The starting design is an 87-residue minibinder that rests two of its helices against a DUF2835 domain-containing protein from Wenzhouxiangella sp. AB-CW3.

Target: MPRYILDLDISAETYLSYYQGRAATVFAVDRQGRRLRFPAMALRNHITHTGIHGTFCLETDDNHRLVGFRRLKSSW

Starting binder: SNVFSEDDKERIKEIYYVLPERVRKKLAPYVRKILKNEEFTEKEMKKFFKLLDKLIDEEGPEAKTHLKIIKMFLEDHPAFAKALGLN

Binder helix 1 follows the target loop from R44 to H49. Its D8 forms a salt bridge with target R44, while R11 and E14 hydrogen-bond to the loop's backbone. Binder helix 4 lays T65, I69, M72, F73 and D76 across target A12, E13, Y15, L16, Y19 and parts of the same loop.

All structures and binding effects here are computed from models, not measured. Each round makes substitutions in the template, the best binder so far.

## Round 1

Problem: Do K68→L and D76→W give the target a stronger partner than the template?

Solution: Yes, a stronger one is predicted, and it becomes the template. On helix 4, K68 only grazes target L16, whereas leucine packs against it. W76 gives up aspartate's salt bridge to target R44 and hydrogen bond to Y19, but packs on both and reaches M41. Binder E75 now bonds to Y19. Added nonpolar contact plausibly helps, though either substitution could be responsible.

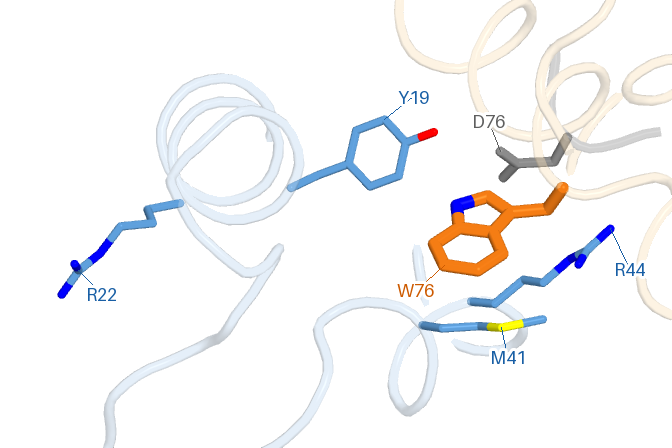
D76→W near target Y19, R22, M41 and R44, with the old side chain gray, the new one orange and target residues blue. Here and below, any dashes link polar atoms that lie close in one sampled model; the discussion ignores those that don't recur across predictions.

## Round 2

Problem: How does the L68→I, I69→V variant compare with the template in affinity?

Solution: It is predicted to fall far short, with no reliable binding pose. In the template, both positions touch target L16, and I69 also meets I47. Valine may underfill that space, and isoleucine's branching near the backbone may fit differently from leucine's.

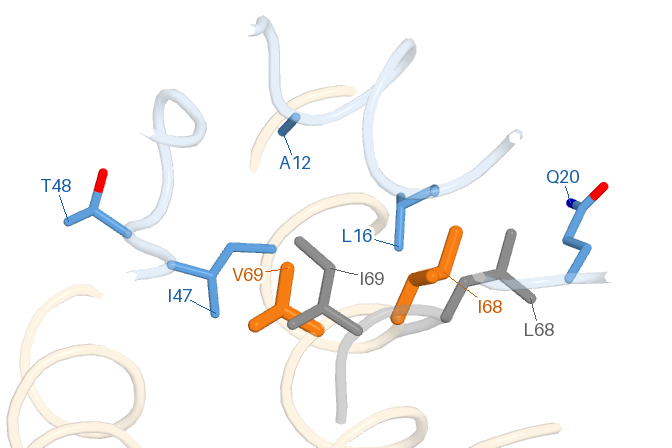
I69→V and L68→I near target A12, L16, Q20, I47 and T48.

## Round 3

Problem: Is T65→E with M72→F affinity-enhancing, affinity-reducing or neutral?

Solution: Strongly affinity-reducing, by prediction, and the pose is uncertain. On helix 4, T65 sits against target A12 and E13, where glutamate could meet like charge. M72 lies on target Y15 and Y19, where a rigid ring may fit less well than flexible methionine.

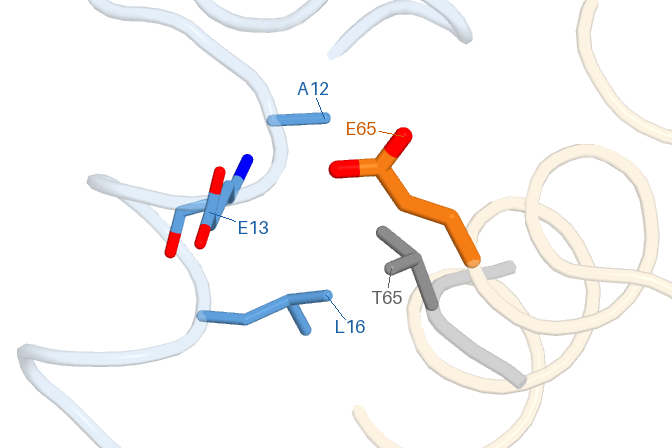
T65→E near target A12, E13 and L16.

## Round 4

Problem: Is the E14→D, L68→E variant better, worse or the same for binding?

Solution: Better in the model, so both substitutions carry forward. On helix 1, D14 keeps glutamate's hydrogen bonds to target H49 but stops packing on it. E68 still lies against target L16 and adds a hydrogen bond to Q20, suggesting this spot welcomes a polar tip. Meanwhile, binder M72 gains target M41, I15 leaves target T48, and W76 leaves target R44.

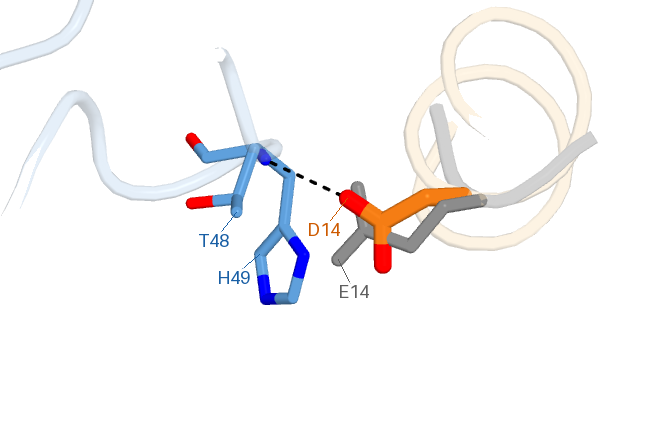
E14→D near target T48 and H49.

## Round 5

Problem: Would the R11→L, E75→D variant bind better or worse than the template?

Solution: Far worse, the model predicts. Leucine still touches target I47, but cannot make arginine's hydrogen bond to its backbone and loses N45. On helix 4, D75 lets go of target Y19. Binder D7 and D8 also lose the target loop, suggesting that R11 helps hold helix 1 in place.

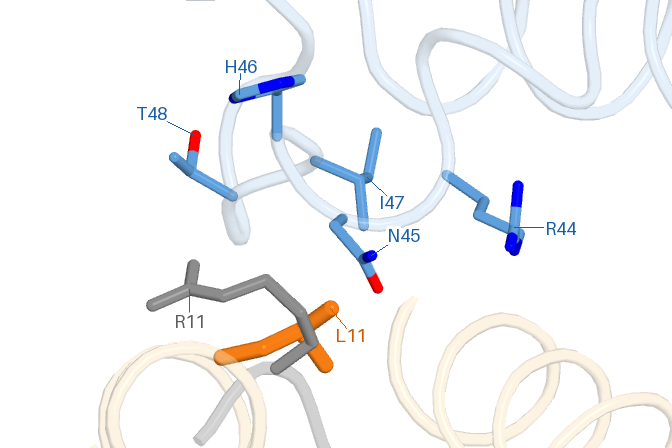
R11→L near target R44 through T48.

## Round 6

Problem: Should I worry that F73→L and E75→K might wreck binding?

Solution: Yes, binding is predicted to worsen. On helix 4, F73 packs against target R44 and I47, whereas L73 offers only a backbone hydrogen bond to R44. K75 merely brushes target Y19, which glutamate hydrogen-bonds. Either loss could matter, and binder W76 regaining target R44 evidently does not compensate.

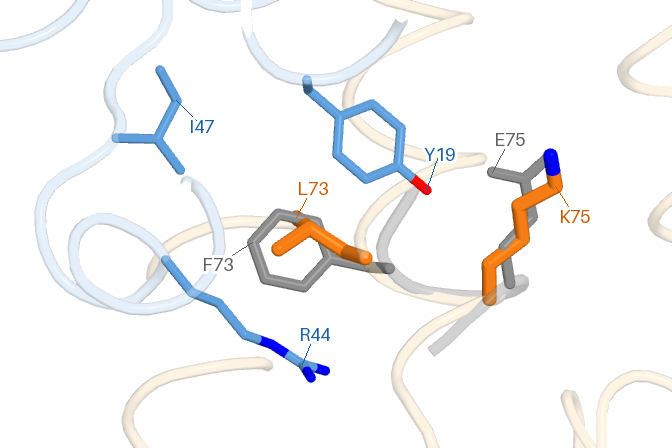
F73→L and E75→K near target Y19, R44 and I47.

## Round 7

Problem: Do R11→L and T65→R make a stronger partner for the target?

Solution: No, a much weaker one is predicted, without a dependable pose. Leucine again removes the hydrogen bond to the target's I47 backbone. Arginine at 65 might pair with target E13, but may be too bulky where threonine nestles against A12 and L16.

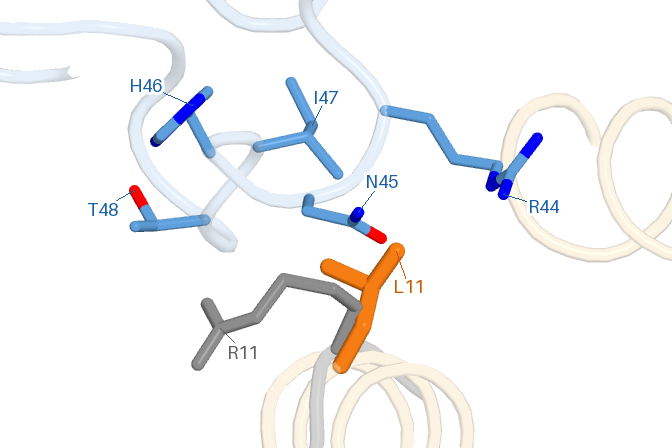
R11→L, overlaid on the template's pose, near target R44 through T48.

## Round 8

Problem: How does the D8→M, I69→L variant compare with the template in affinity?

Solution: It outperforms the template in the prediction and replaces it. M8 gives up the salt bridge to target R44 and makes no lasting contact. L69 keeps target A12 and L16 but trades I47 for H49. Binder M72 picks up target I47, and R11 adds a hydrogen bond to the target's R44 backbone, while D14 loses its bond to the H49 backbone. This resettling may explain the gain, but neither substitution is tested alone.

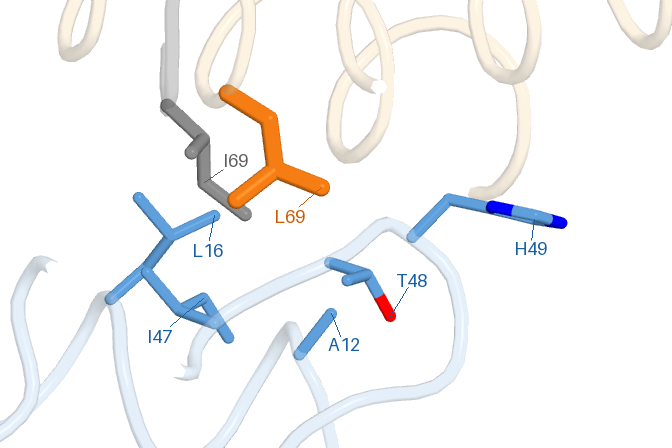
I69→L near target A12, L16, I47, T48 and H49.

## Round 9

Problem: Does R11→E with L69→F enhance affinity, reduce it or leave it unchanged?

Solution: It sharply reduces predicted affinity, and no trustworthy pose emerges. Glutamate cannot donate arginine's hydrogen bonds to the backbone of target R44 and I47. Phenylalanine may crowd leucine's niche among target A12, L16 and H49.

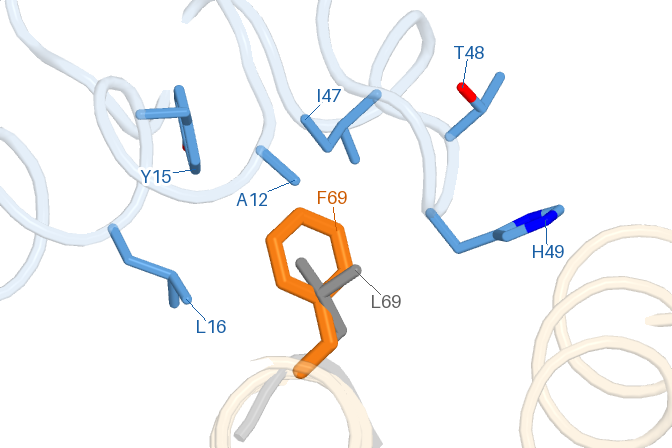
L69→F near target A12, Y15, L16, I47, T48 and H49.

## Round 10

Problem: Is the R11→E, L69→D variant better, worse or the same for binding?

Solution: Far worse by computation, with its placement unresolved. Besides removing arginine's grip on the loop, it puts a charge where leucine meets nonpolar target A12 and L16. Shielding a carboxylate from water there is probably costly.

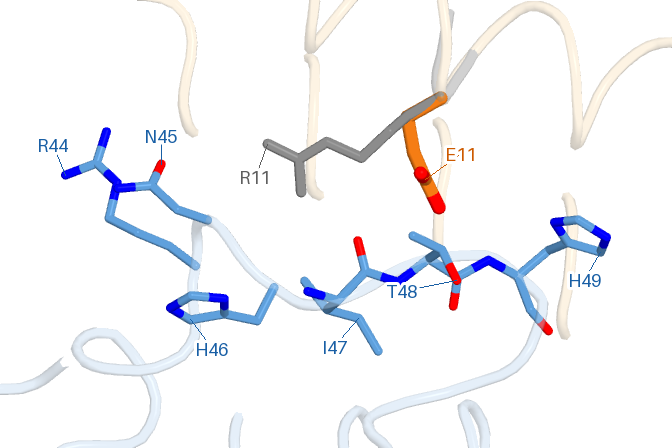
R11→E, overlaid on the template's pose, near target R44 through H49.

## Round 11

Problem: Would the E68→I, E75→D variant bind better or worse than the template?

Solution: Worse, according to the model. Isoleucine packs on target L16 just as glutamate does, but D75 drops the hydrogen bond to target Y19, and binder L69 slips off target A12. A greasier side chain at 68 apparently does not offset these losses.

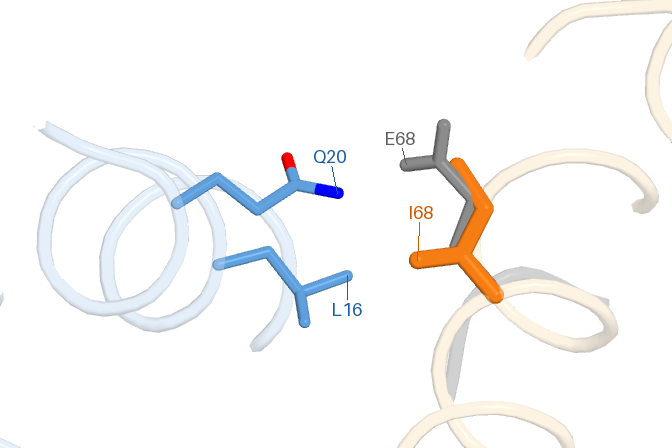
E68→I near target L16 and Q20.

## Round 12

Problem: Are R11→A and W76→D a threat to binding?

Solution: Yes, predicted binding worsens greatly. Alanine only skims target I47 and loses arginine's backbone hydrogen bonds. D76 restores the salt bridge to target R44 and keeps Y19 and M41, but lacks tryptophan's reach to I47. Binder L69 and M72 also lose packing. A salt bridge seems a poor exchange for all this.

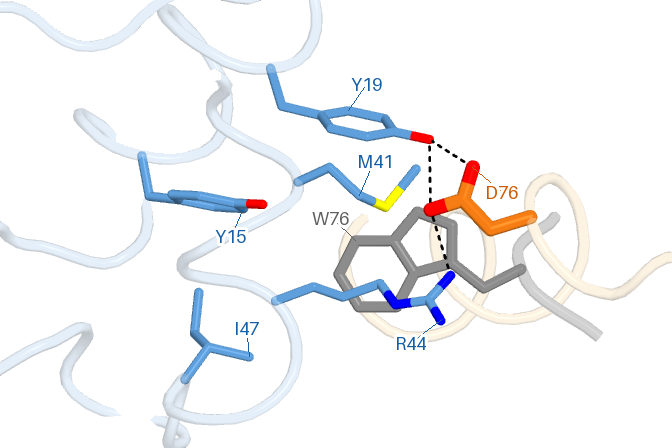
W76→D near target Y15, Y19, M41, R44 and I47.

## Round 13

Problem: Do R11→I and M72→F give the target a stronger partner?

Solution: No, a far weaker one is expected, and the model cannot place it with confidence. Isoleucine's side chain has no donor for the target loop's backbone. Phenylalanine may not follow the contour methionine traces across target Y15, Y19 and I47.

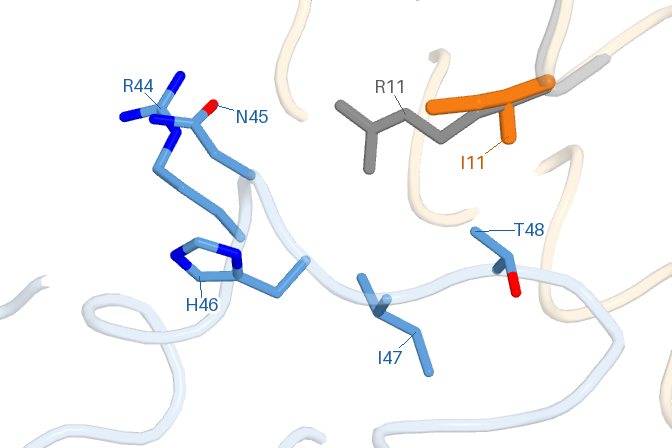
R11→I, overlaid on the template's pose, near target R44 through T48.

## Round 14

Problem: How does the R11→M, D14→T variant compare with the template in affinity?

Solution: Its computed affinity falls well short, and its pose is unsettled. Methionine is long and flexible like arginine but lacks its hydrogen-bonding tip. Since D14 now only grazes target H49, losing R11 is the likelier cause.

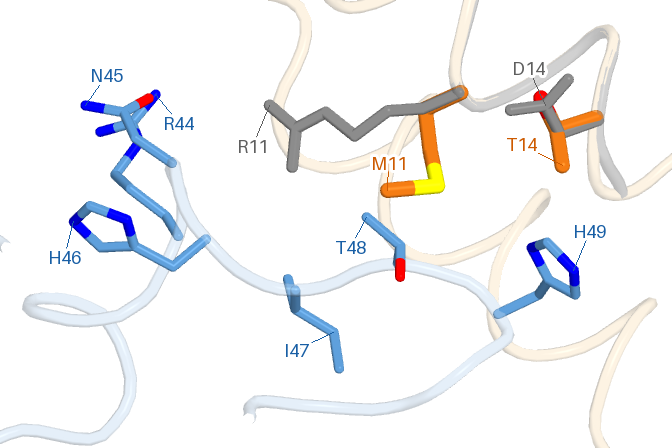
R11→M and D14→T, overlaid on the template's pose, near target R44 through H49.

## Round 15

Problem: Is R11→E with E75→K affinity-enhancing, affinity-reducing or neutral?

Solution: Strongly affinity-reducing in the model, with no convincing pose. The swap preserves net charge but replaces the groups that bond to the target's loop backbone and Y19. Where each group sits seems to matter more than total charge.

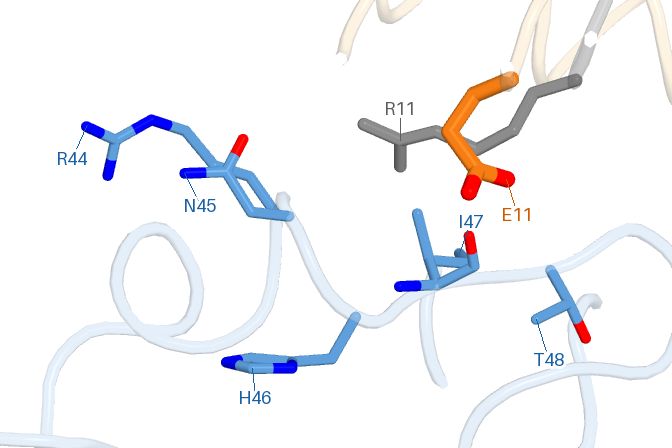
R11→E near target R44 through T48.

## Round 16

Problem: Is the E68→W, M72→L variant better, worse or the same for binding?

Solution: Worse, by prediction. Despite its size, W68 touches only target L16, as glutamate does. L72 keeps target Y19 but loses Y15 and I47, perhaps for lack of methionine's reach. Binder L69 also loses target A12 and H49, and E75 its bond to Y19.

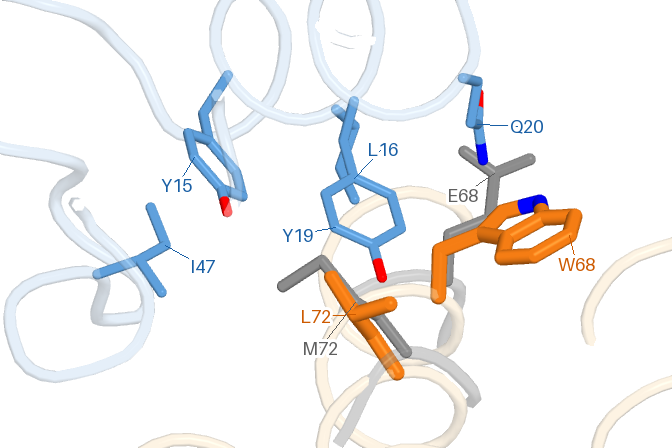
M72→L and E68→W near target Y15, L16, Y19, Q20 and I47.

## Round 17

Problem: Would the E68→K, E75→D variant bind better or worse than the template?

Solution: Much worse, the model suggests. Yet K68 still packs on target L16, and this time D75 keeps the hydrogen bond to Y19. Farther off, binder R11 loses its bond to the target's R44 backbone and L69 leaves target A12. The contacts do not readily explain so large a drop.

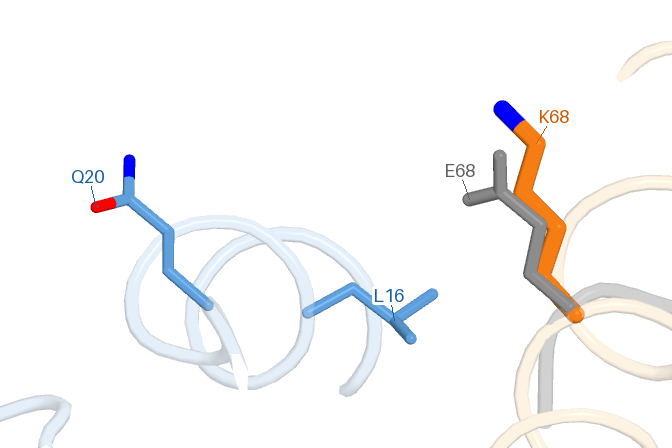
E68→K near target L16 and Q20.

## Round 18

Problem: Should I worry about E68→K together with L69→Q?

Solution: Yes, binding is predicted to suffer badly, and the pose is in doubt. Lysine reverses the charge beside target L16, while glutamine brings a polar amide to leucine's place against target A12, L16 and H49, where it may lack hydrogen-bond partners.

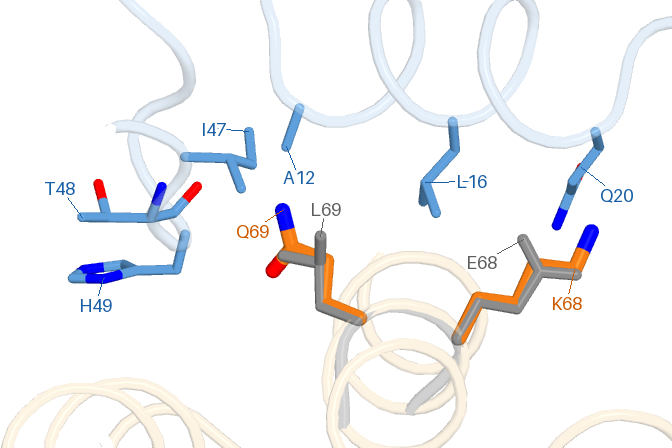
L69→Q and E68→K, overlaid on the template's pose, near target A12, L16, Q20, I47, T48 and H49.

## Round 19

Problem: Do V18→E and L69→Q make a stronger partner for the target?

Solution: No, a much weaker one is predicted, again without a secure pose. V18 on helix 1 and L69 on helix 4 both pack against target H49, so making them polar probably strips away nonpolar contact from both helices.

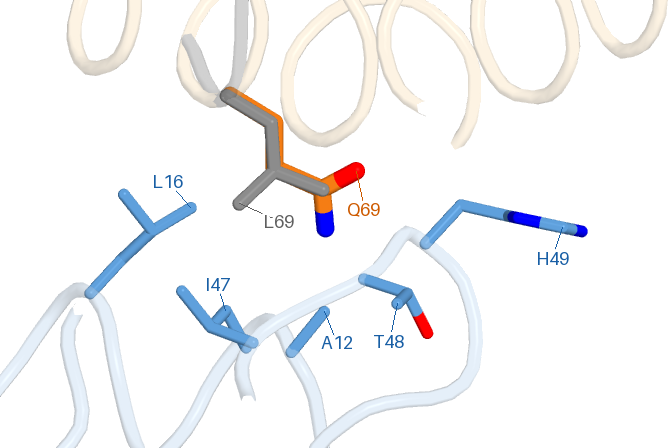
L69→Q, overlaid on the template's pose, near target A12, L16, I47, T48 and H49.

## What the target wants

The best design is the template from round 8, carrying D8→M, E14→D, K68→E, I69→L and D76→W. It is predicted to bind far better than the starting design, with a confidently modelled interface.

Final binder: SNVFSEDMKERIKDIYYVLPERVRKKLAPYVRKILKNEEFTEKEMKKFFKLLDKLIDEEGPEAKTHLELIKMFLEWHPAFAKALGLN

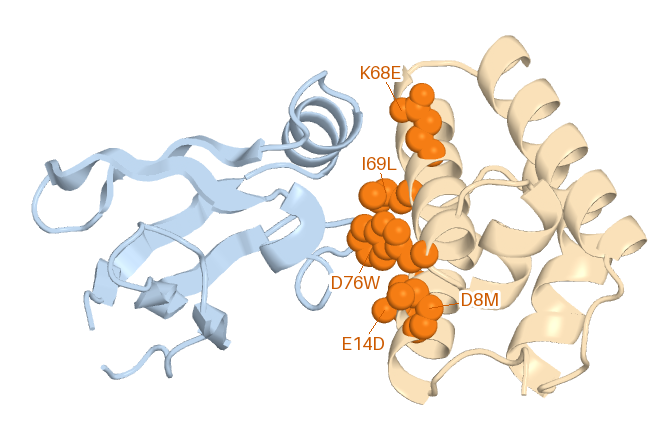
The final complex, with the target pale blue, the binder pale orange and side chains that differ from the start as orange spheres.

Because substitutions come in pairs, preferences at single positions are inferences. On helix 1, the predictions favor arginine at 11, hydrogen-bonding to the backbone of target R44 and I47; every variant lacking it fares far worse. Valine at 18 supplies packing on target H49, while the starting salt bridge from position 8 appears dispensable.

On helix 4, they favor a compact threonine at 65 against target A12 and E13, leucine at 69 among A12, L16 and H49, and flexible methionine at 72 across Y15, Y19 and I47. They also favor keeping phenylalanine at 73, glutamate at 75 to bond with target Y19, and tryptophan at 76 to cover Y19, M41, R44 and I47. Glutamate suits position 68, beside target L16.

The predictions argue against long charged side chains at 65, lysine at 68, polar, aromatic or undersized residues at 69, phenylalanine or leucine at 72, and aspartate or lysine at 75.